# Swapping side chains on a nanobody against a GFA family protein

A tryptophan sits in a loop of the target, a GFA family protein from Pseudomonadota, at a site it shares with cysteines, several arginines and a serine-rich stretch. Every structure and outcome here comes from computation, and no affinity is measured.

Target sequence: MRYEGGCLCRTVRYVSDAAPINERICHCRLCQRAIGASFNARLLFRIEDVSIEGPVRTYNSSQSLKRGFCPECGTTLFSMRESAGVMGITAGSLDDPGLFKPADHIWTSSRQPWLCLSDGLTEYPEAP

Starting nanobody: QVQLQESGGGLVQAGGSLRLSCTTSGLTSKENDVSWFRQAPGEEREFVGAIDWSEGYTDYADSVKGRFTISRDNAKNTFYLQMNSLKTEDTAVYYCAAEDPLLFEGGEPVVYWGQGTQVTVSS

Modelled complex:
Amino acid sequence: MRYEGGCLCRTVRYVSDAAPINERICHCRLCQRAIGASFNARLLFRIEDVSIEGPVRTYNSSQSLKRGFCPECGTTLFSMRESAGVMGITAGSLDDPGLFKPADHIWTSSRQPWLCLSDGLTEYPEAP
Amino acid sequence: QVQLQESGGGLVQAGGSLRLSCTTSGLTSKENDVSWFRQAPGEEREFVGAIDWSEGYTDYADSVKGRFTISRDNAKNTFYLQMNSLKTEDTAVYYCAAEDPLLFEGGEPVVYWGQGTQVTVSS
């Protein structure tokens, strides 16, 4: 499977031919605030499996977590844990959104109260 | 009020093992990265390792990688630092710290610190 995507203005592009390690929807409050959305849907890859081109800027959102975004248009492209060698590509930045096939929801204890989950996926109230 | 309390420090011979505990209370959410630091006399406080709150990924300083393991027990609001194959260079006061990324003071995330626990490794 080939995963291609990038930011809204297309100055940042990524590609991977690897299978993601996992595909997950996180409802934690940090994800909601960092992205400005109700949850963070993302595909996890090993860092070496993703090629990124363009002017990415990063922000350390915690001790262990770095988030990458396009400084021109603001699109959040990934979250990265360098010490673990992994990065999560935001599912909304994919060219083909149908490639994202989530397996579970985590941190559903802080899910937005208006959001009803009826997809049948496994739900973890906190970490899996 | 937020409190972090370390325990489990003590005297151990080189090559031995010790487990430190960090019990947390008063945190406004469970979205807190927990880190362990240490400080030997006359030295700067140095990073030992951390565990992320979201999925439990861990990170370790090179000097302890492979010997130390961080884990957590959410039911007890407790984090552990398992220290194996201890060396005299590991002698220090060990501190746990919790970062609340949803609380900011002066534009920085709020970080809470414990009071520390002494670990002494004899040769």

Numbering runs sequentially along each chain and follows no antibody scheme. Each candidate is built on the template, the best design so far.

## K30Y/S54L/E99H

The predicted effect of K30Y/S54L/E99H on binding is strongly negative. In the template, binder K30 forms a salt bridge with target E126, while binder S54 and E99 hydrogen-bond to target R81 and the Q63 backbone, respectively. All three CDR loops change together and the candidate has no reliable pose, so no single swap takes the blame.

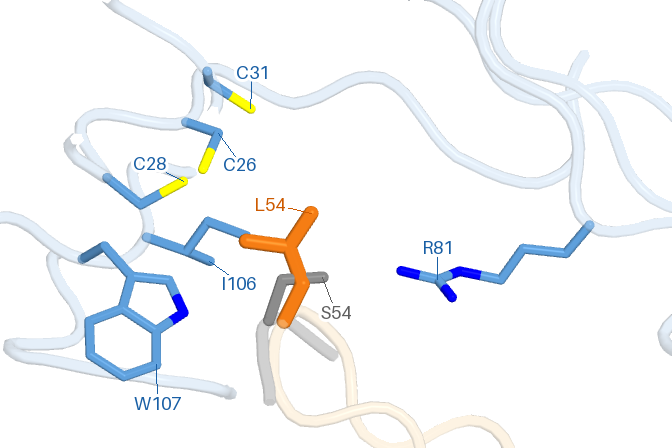
S54L near target C26, C28, R81 and W107, with the old side chain gray, the new one orange and target residues blue. Dashes in these pictures mark polar contacts in a single prediction; the description keeps to bonds found in a majority of the models.

## K30S

For K30S, predicted binding is much lower. The CDR1 lysine lies against target W107 and pairs with E126. The candidate cannot be placed with confidence, but serine is probably too short for the packing and has no charge to offer.

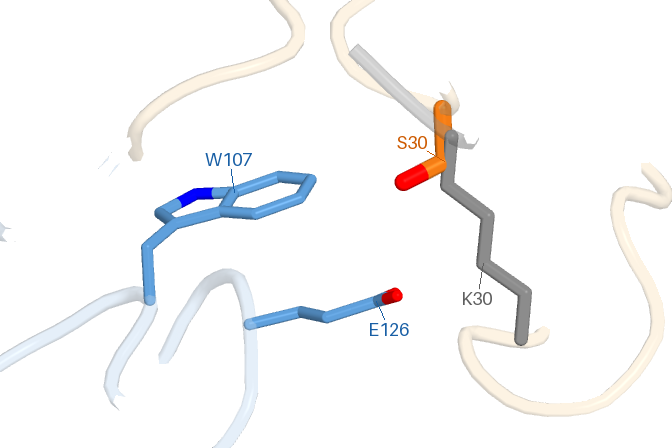
K30S beside target W107 and E126.

## S35E/D52W

With S35E/D52W in place, the binder is predicted to underperform the template. Binder S35 only grazes target Q63, whereas D52 in CDR2 forms a salt bridge with target R81. Trading that charge for a bulky ring may be costly, although the new geometry is uncertain and neither swap is isolated.

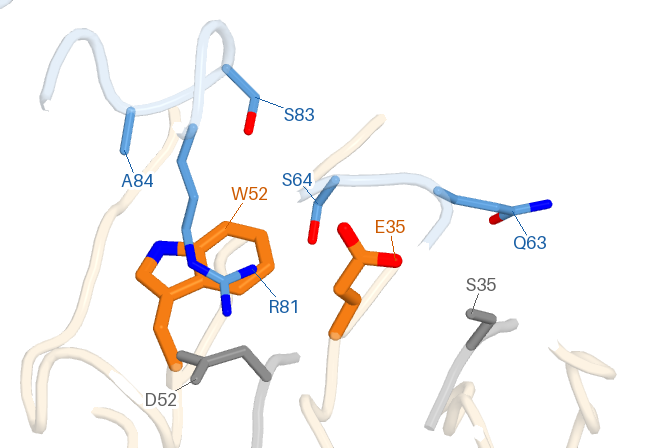
D52W and S35E near target Q63, S64 and R81.

## S54F

S54F has a negative effect on computed binding. This CDR2 serine hydrogen-bonds to target R81 through its side chain and to W107 through its backbone. Phenylalanine cannot make the first bond, but without a trustworthy pose the cause stays open.

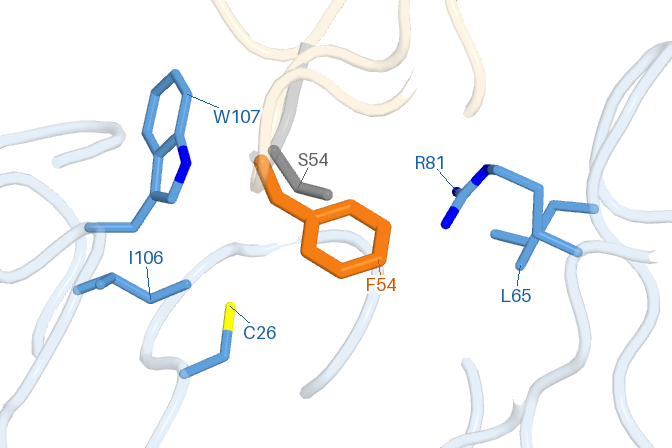
S54F among target C26, L65, R81 and W107.

## P109R

For P109R, predicted binding is higher. The CDR3 proline has no lasting target contact, while arginine reaches the backbone of target N60 with a hydrogen bond and rests against S62. Binder P101 also meets target S62, although binder E31 leaves target W107. A long hydrogen-bond donor seems to suit this polar stretch, and P109R joins the template.

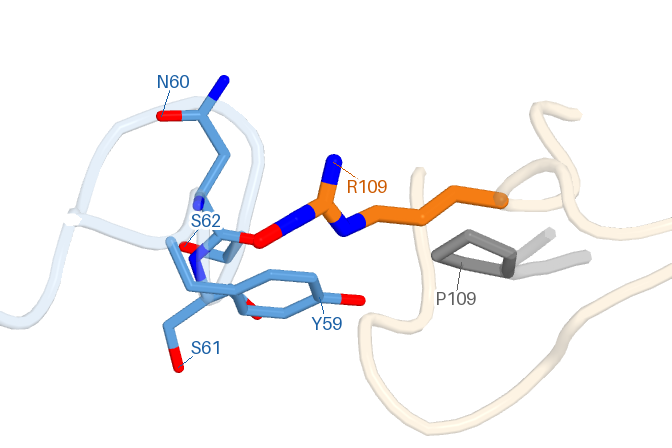
P109R alongside target Y59, N60, S61 and S62.

## S54R

With S54R, the modelled binder falls far behind the template. The serine hydroxyl that bonds to target R81 is gone. No dependable pose emerges, so contacts cannot explain the size of the drop.

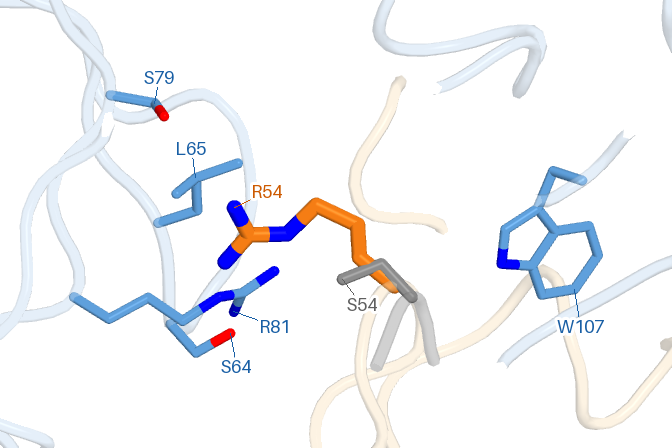
S54R laid onto the template's pose near target L65, R81 and W107.

## W53S/L102H

The computed effect of W53S/L102H is strongly negative. Binder W53 in CDR2 nestles against target C28, L30 and W107, whereas serine merely brushes W107 and A127. In CDR3, H102 keeps the leucine's contacts with target R29 and L30 and hydrogen-bonds to R33. The missing aromatic ring is therefore the likelier cause.

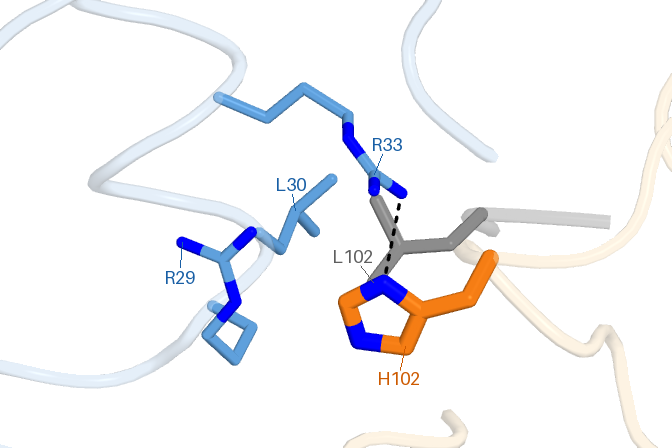
L102H beside target R29, L30 and R33.

## W53F/E55V/D59Q

For W53F/E55V/D59Q, expected binding is much lower. Within CDR2, the swaps shrink the ring facing target L30, remove the acid that pairs with target R24 and R42, and alter the residue touching target S83. The lost salt bridges are a plausible cause, but the candidate's placement is unresolved.

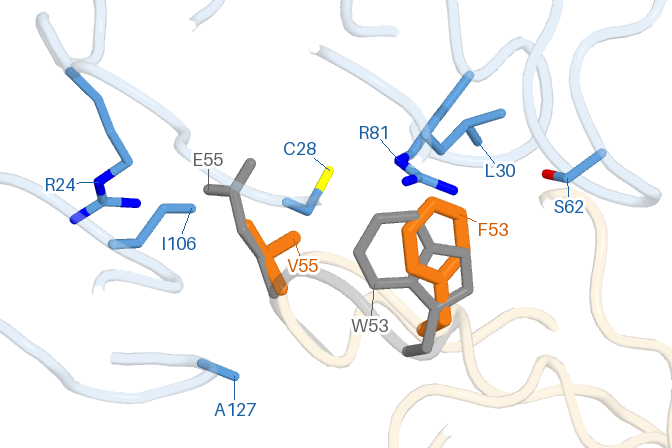
E55V and W53F laid onto the template's pose near target R24, C28, L30 and I106.

## S35T/E99D/L102D

Carrying S35T/E99D/L102D, the binder is predicted to trail the template. Binder T35 gains a hydrogen bond to target Q63, but the shorter D99 loses its bond to that residue's backbone. Binder D102 forms a salt bridge with target R33 while giving up packing against R29 and L30, and binder P101 and R109 also lose contacts. The new polar pairs apparently do not repay a looser CDR3.

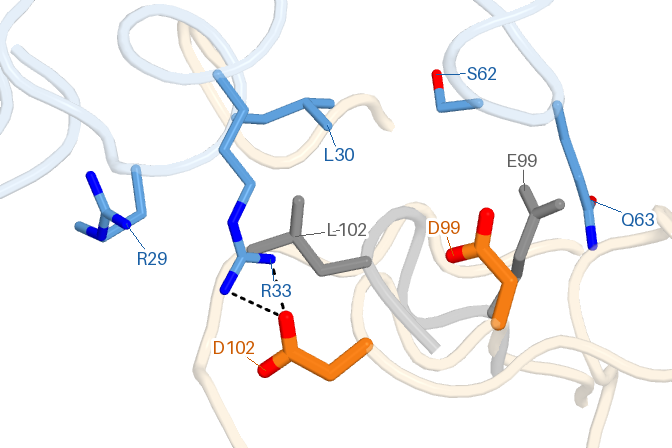
L102D and E99D with target R29, L30, R33 and Q63.

## S54R/L102H/L103R

The predicted effect of S54R/L102H/L103R is positive. Binder R54 lies along target C26, C28 and C31 and keeps its backbone bond to W107, despite the like charge of R81 nearby. Binder H102 hydrogen-bonds to target R33, where leucine only packs. Position 103 has no stable contact before or after.

S54R alone fares badly on the same template, so its effect seems to depend on the CDR3 swaps in a way the contacts do not explain. All three carry forward.

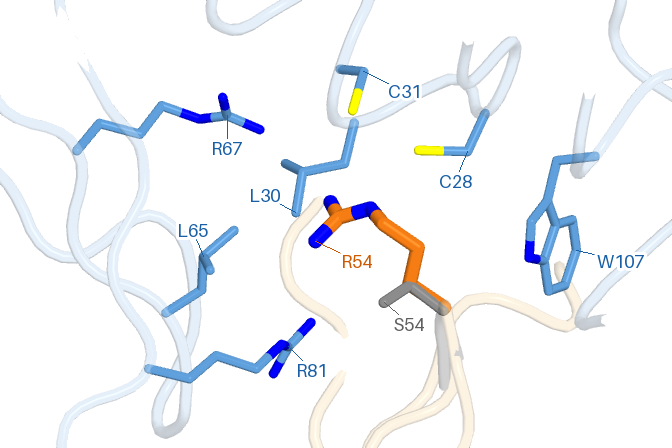
S54R among target C28, C31, R81 and W107.

## S35G/D52G

For S35G/D52G, modelled binding is lower. The glycines erase binder S35's hydrogen bond to target Q63 and binder D52's salt bridge with target R81. Binder Y57 also slips off target A84. Either lost side chain could matter, as could added backbone flexibility.

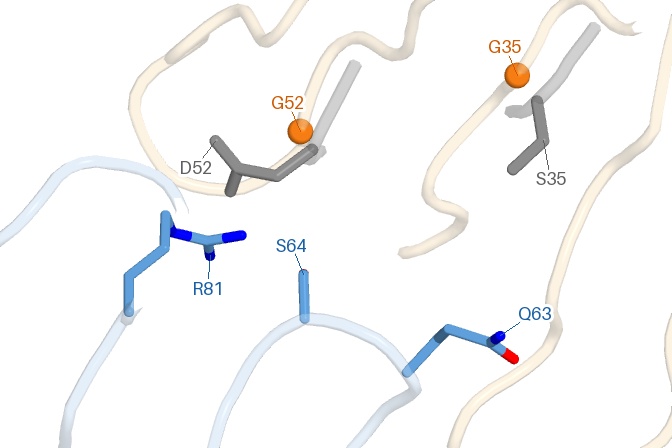
D52G and S35G opposite target Q63, S64 and R81.

## W53G/R109P

With W53G/R109P, the binder is expected to underperform the template by a wide margin. Glycine gives up the ring's packing against target C28, L30 and W107, and neighboring binder R54 loses target C26 and C31. Proline drops the bond to target N60, reversing an earlier gain. Both swaps probably contribute.

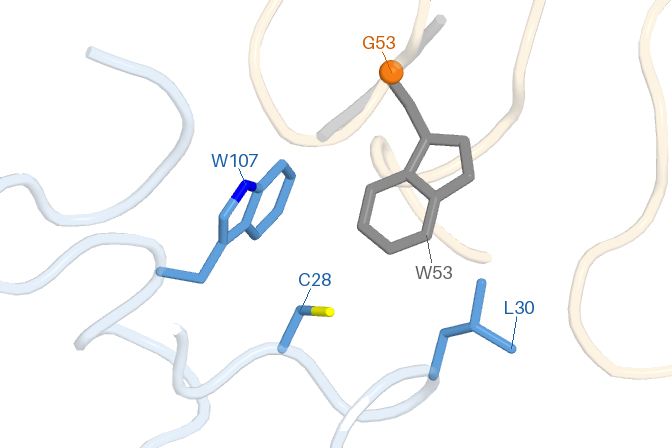
W53G facing target C28, L30 and W107.

## R54T/D59Q/H102Y

R54T/D59Q/H102Y has a negative effect on predicted binding. Each new side chain makes a hydrogen bond, to target R81, S83 and the L30 backbone, respectively. However, the binder loses R54's packing against the target cysteines, H102's bond to target R33 and P101's contact with target L30. These losses may outweigh the added bonds.

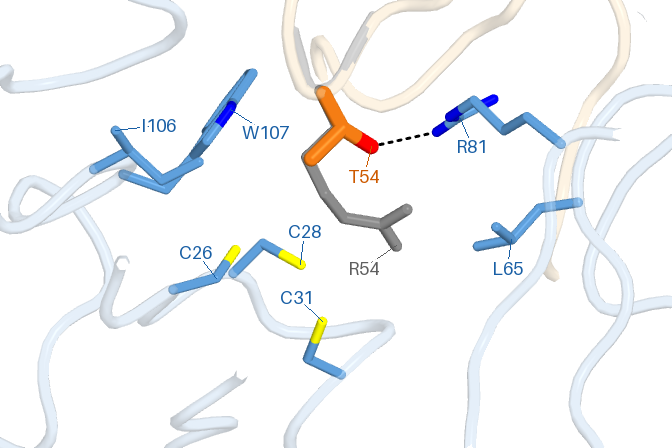
R54T near target C26, C28, C31 and R81.

## E31D/W53N/D59N

For E31D/W53N/D59N, computed binding is lower. Binder D31 keeps the bond to the target backbone at L30 but loses the one at R29. Binder N53 only skims target W107 and A127, while N59 still touches target S83. New bonds from binder D33 to the target Q63 and S64 backbone apparently cannot offset the losses, which again include the ring.

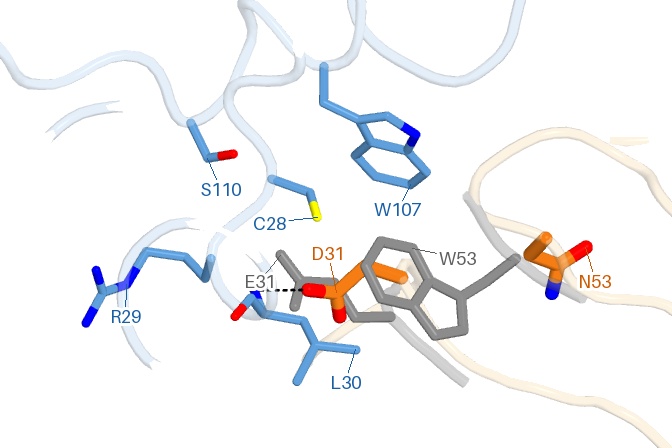
E31D and W53N by target C28, R29, L30 and W107.

## W53F/R54L

With W53F/R54L in place, the binder is predicted to outbind the template. Binder F53 preserves the packing against target C28, L30 and W107. Binder L54 covers target C26 and C28 and retains the backbone bond to W107, with no positive charge next to R81. Binder E55 now pairs with that arginine, and binder E31 regains target W107.

Keeping the packing while easing repulsion may explain the gain. Both swaps appear earlier in losing combinations, so context seems to matter. They enter the template together.

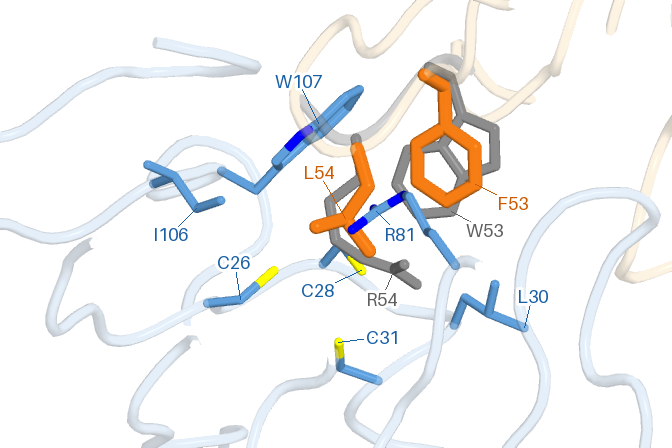
R54L and W53F against target C26, C28, L30, R81 and W107.

## G56Q/F104R

The predicted effect of G56Q/F104R is about neutral. Binder Q56 reaches target A127, where glycine has no regular contact, and binder R104 turns a faint touch on target Y59 into a hydrogen bond. Meanwhile, binder K30 loses packing with target E126 and binder R109 loses its bond to target N60. Gains and losses may cancel, and the template stays.

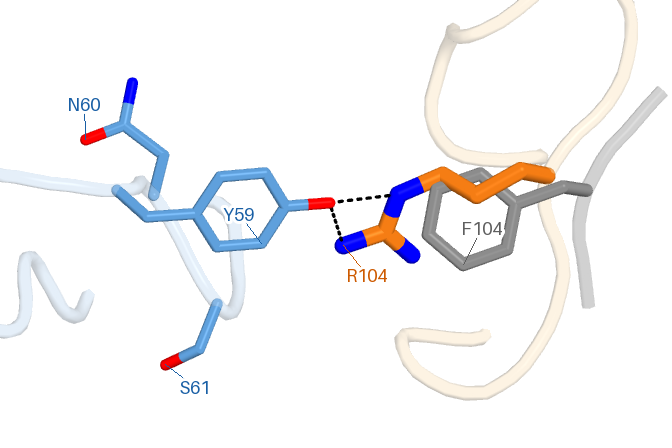
F104R beside target Y59, N60 and S61.

## E31L/F53I

For E31L/F53I, predicted binding is far lower. Leucine cannot reproduce binder E31's hydrogen bonds to the target R29 and L30 backbone, and isoleucine lacks the flat ring that meets target C28, L30 and W107. Either loss could be responsible, but the pose is too uncertain to tell.

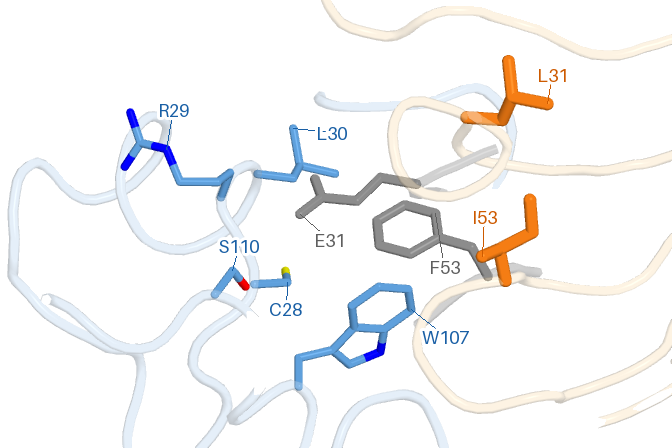
E31L and F53I laid onto the template's pose near target C28, R29, L30 and W107.

## D52E

With D52E, the modelled binder roughly matches the template. Glutamate keeps the salt bridge with target R81 and adds packing there, while binder E55 loses its own bridge to R81. Either acid seems to serve, and the template retains D52.

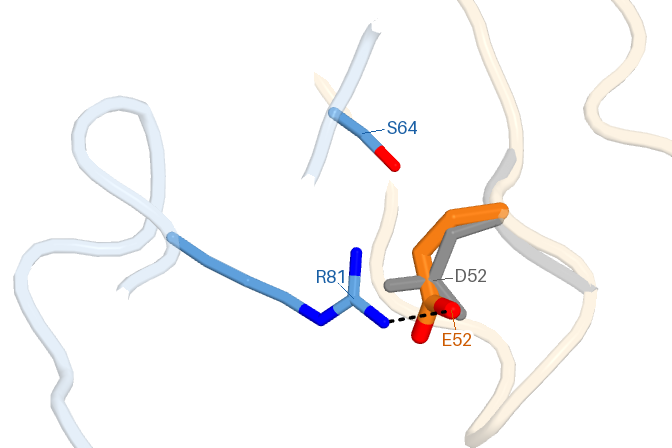
D52E next to target S64 and R81.

## The final design and what the target favors

The best design is the W53F/R54L candidate, which differs from the start by W53F/S54L/L102H/L103R/P109R. It is predicted to bind far better than the starting nanobody, and its interface is modelled with confidence.

Final sequence: QVQLQESGGGLVQAGGSLRLSCTTSGLTSKENDVSWFRQAPGEEREFVGAIDFLEGYTDYADSVKGRFTISRDNAKNTFYLQMNSLKTEDTAVYYCAAEDPHRFEGGERVVYWGQGTQVTVSS

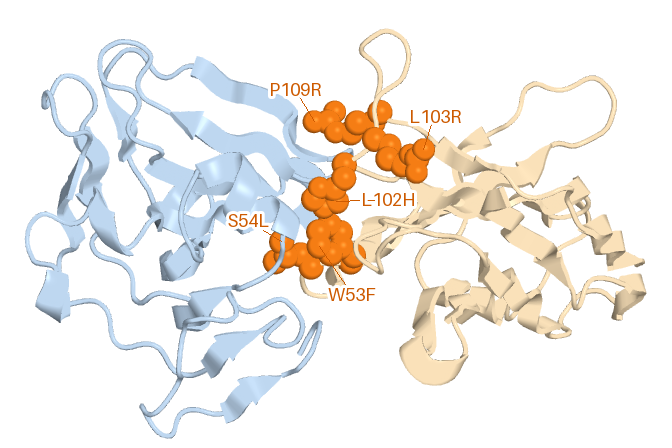
The final complex, with the target pale blue, the binder pale orange and side chains that differ from the start as orange spheres.

The predictions favor an aromatic ring at binder position 53, set against target C28, L30 and W107. Beside F53, leucine at 54 suits the target cysteines, although large residues at 54 succeed only in combination with other swaps.

Around this core, they favor complementary charges: binder K30 for target E126, an acid at 52 for target R81, and binder E55 for target R24, R42 and R81. Long polar side chains at binder positions 31, 99 and 109 reach the target backbone, and arginine at 109 is the one gain shown by a swap alone. Histidine at 102 offers both packing and a bond to target R33, though its benefit is never isolated.

The predictions disfavor shortening K30 to serine or introducing phenylalanine or arginine at 54 alone. They also disfavor combinations that remove the ring at 53, strip the acids facing the target's arginines, or trade packing for extra polar contacts.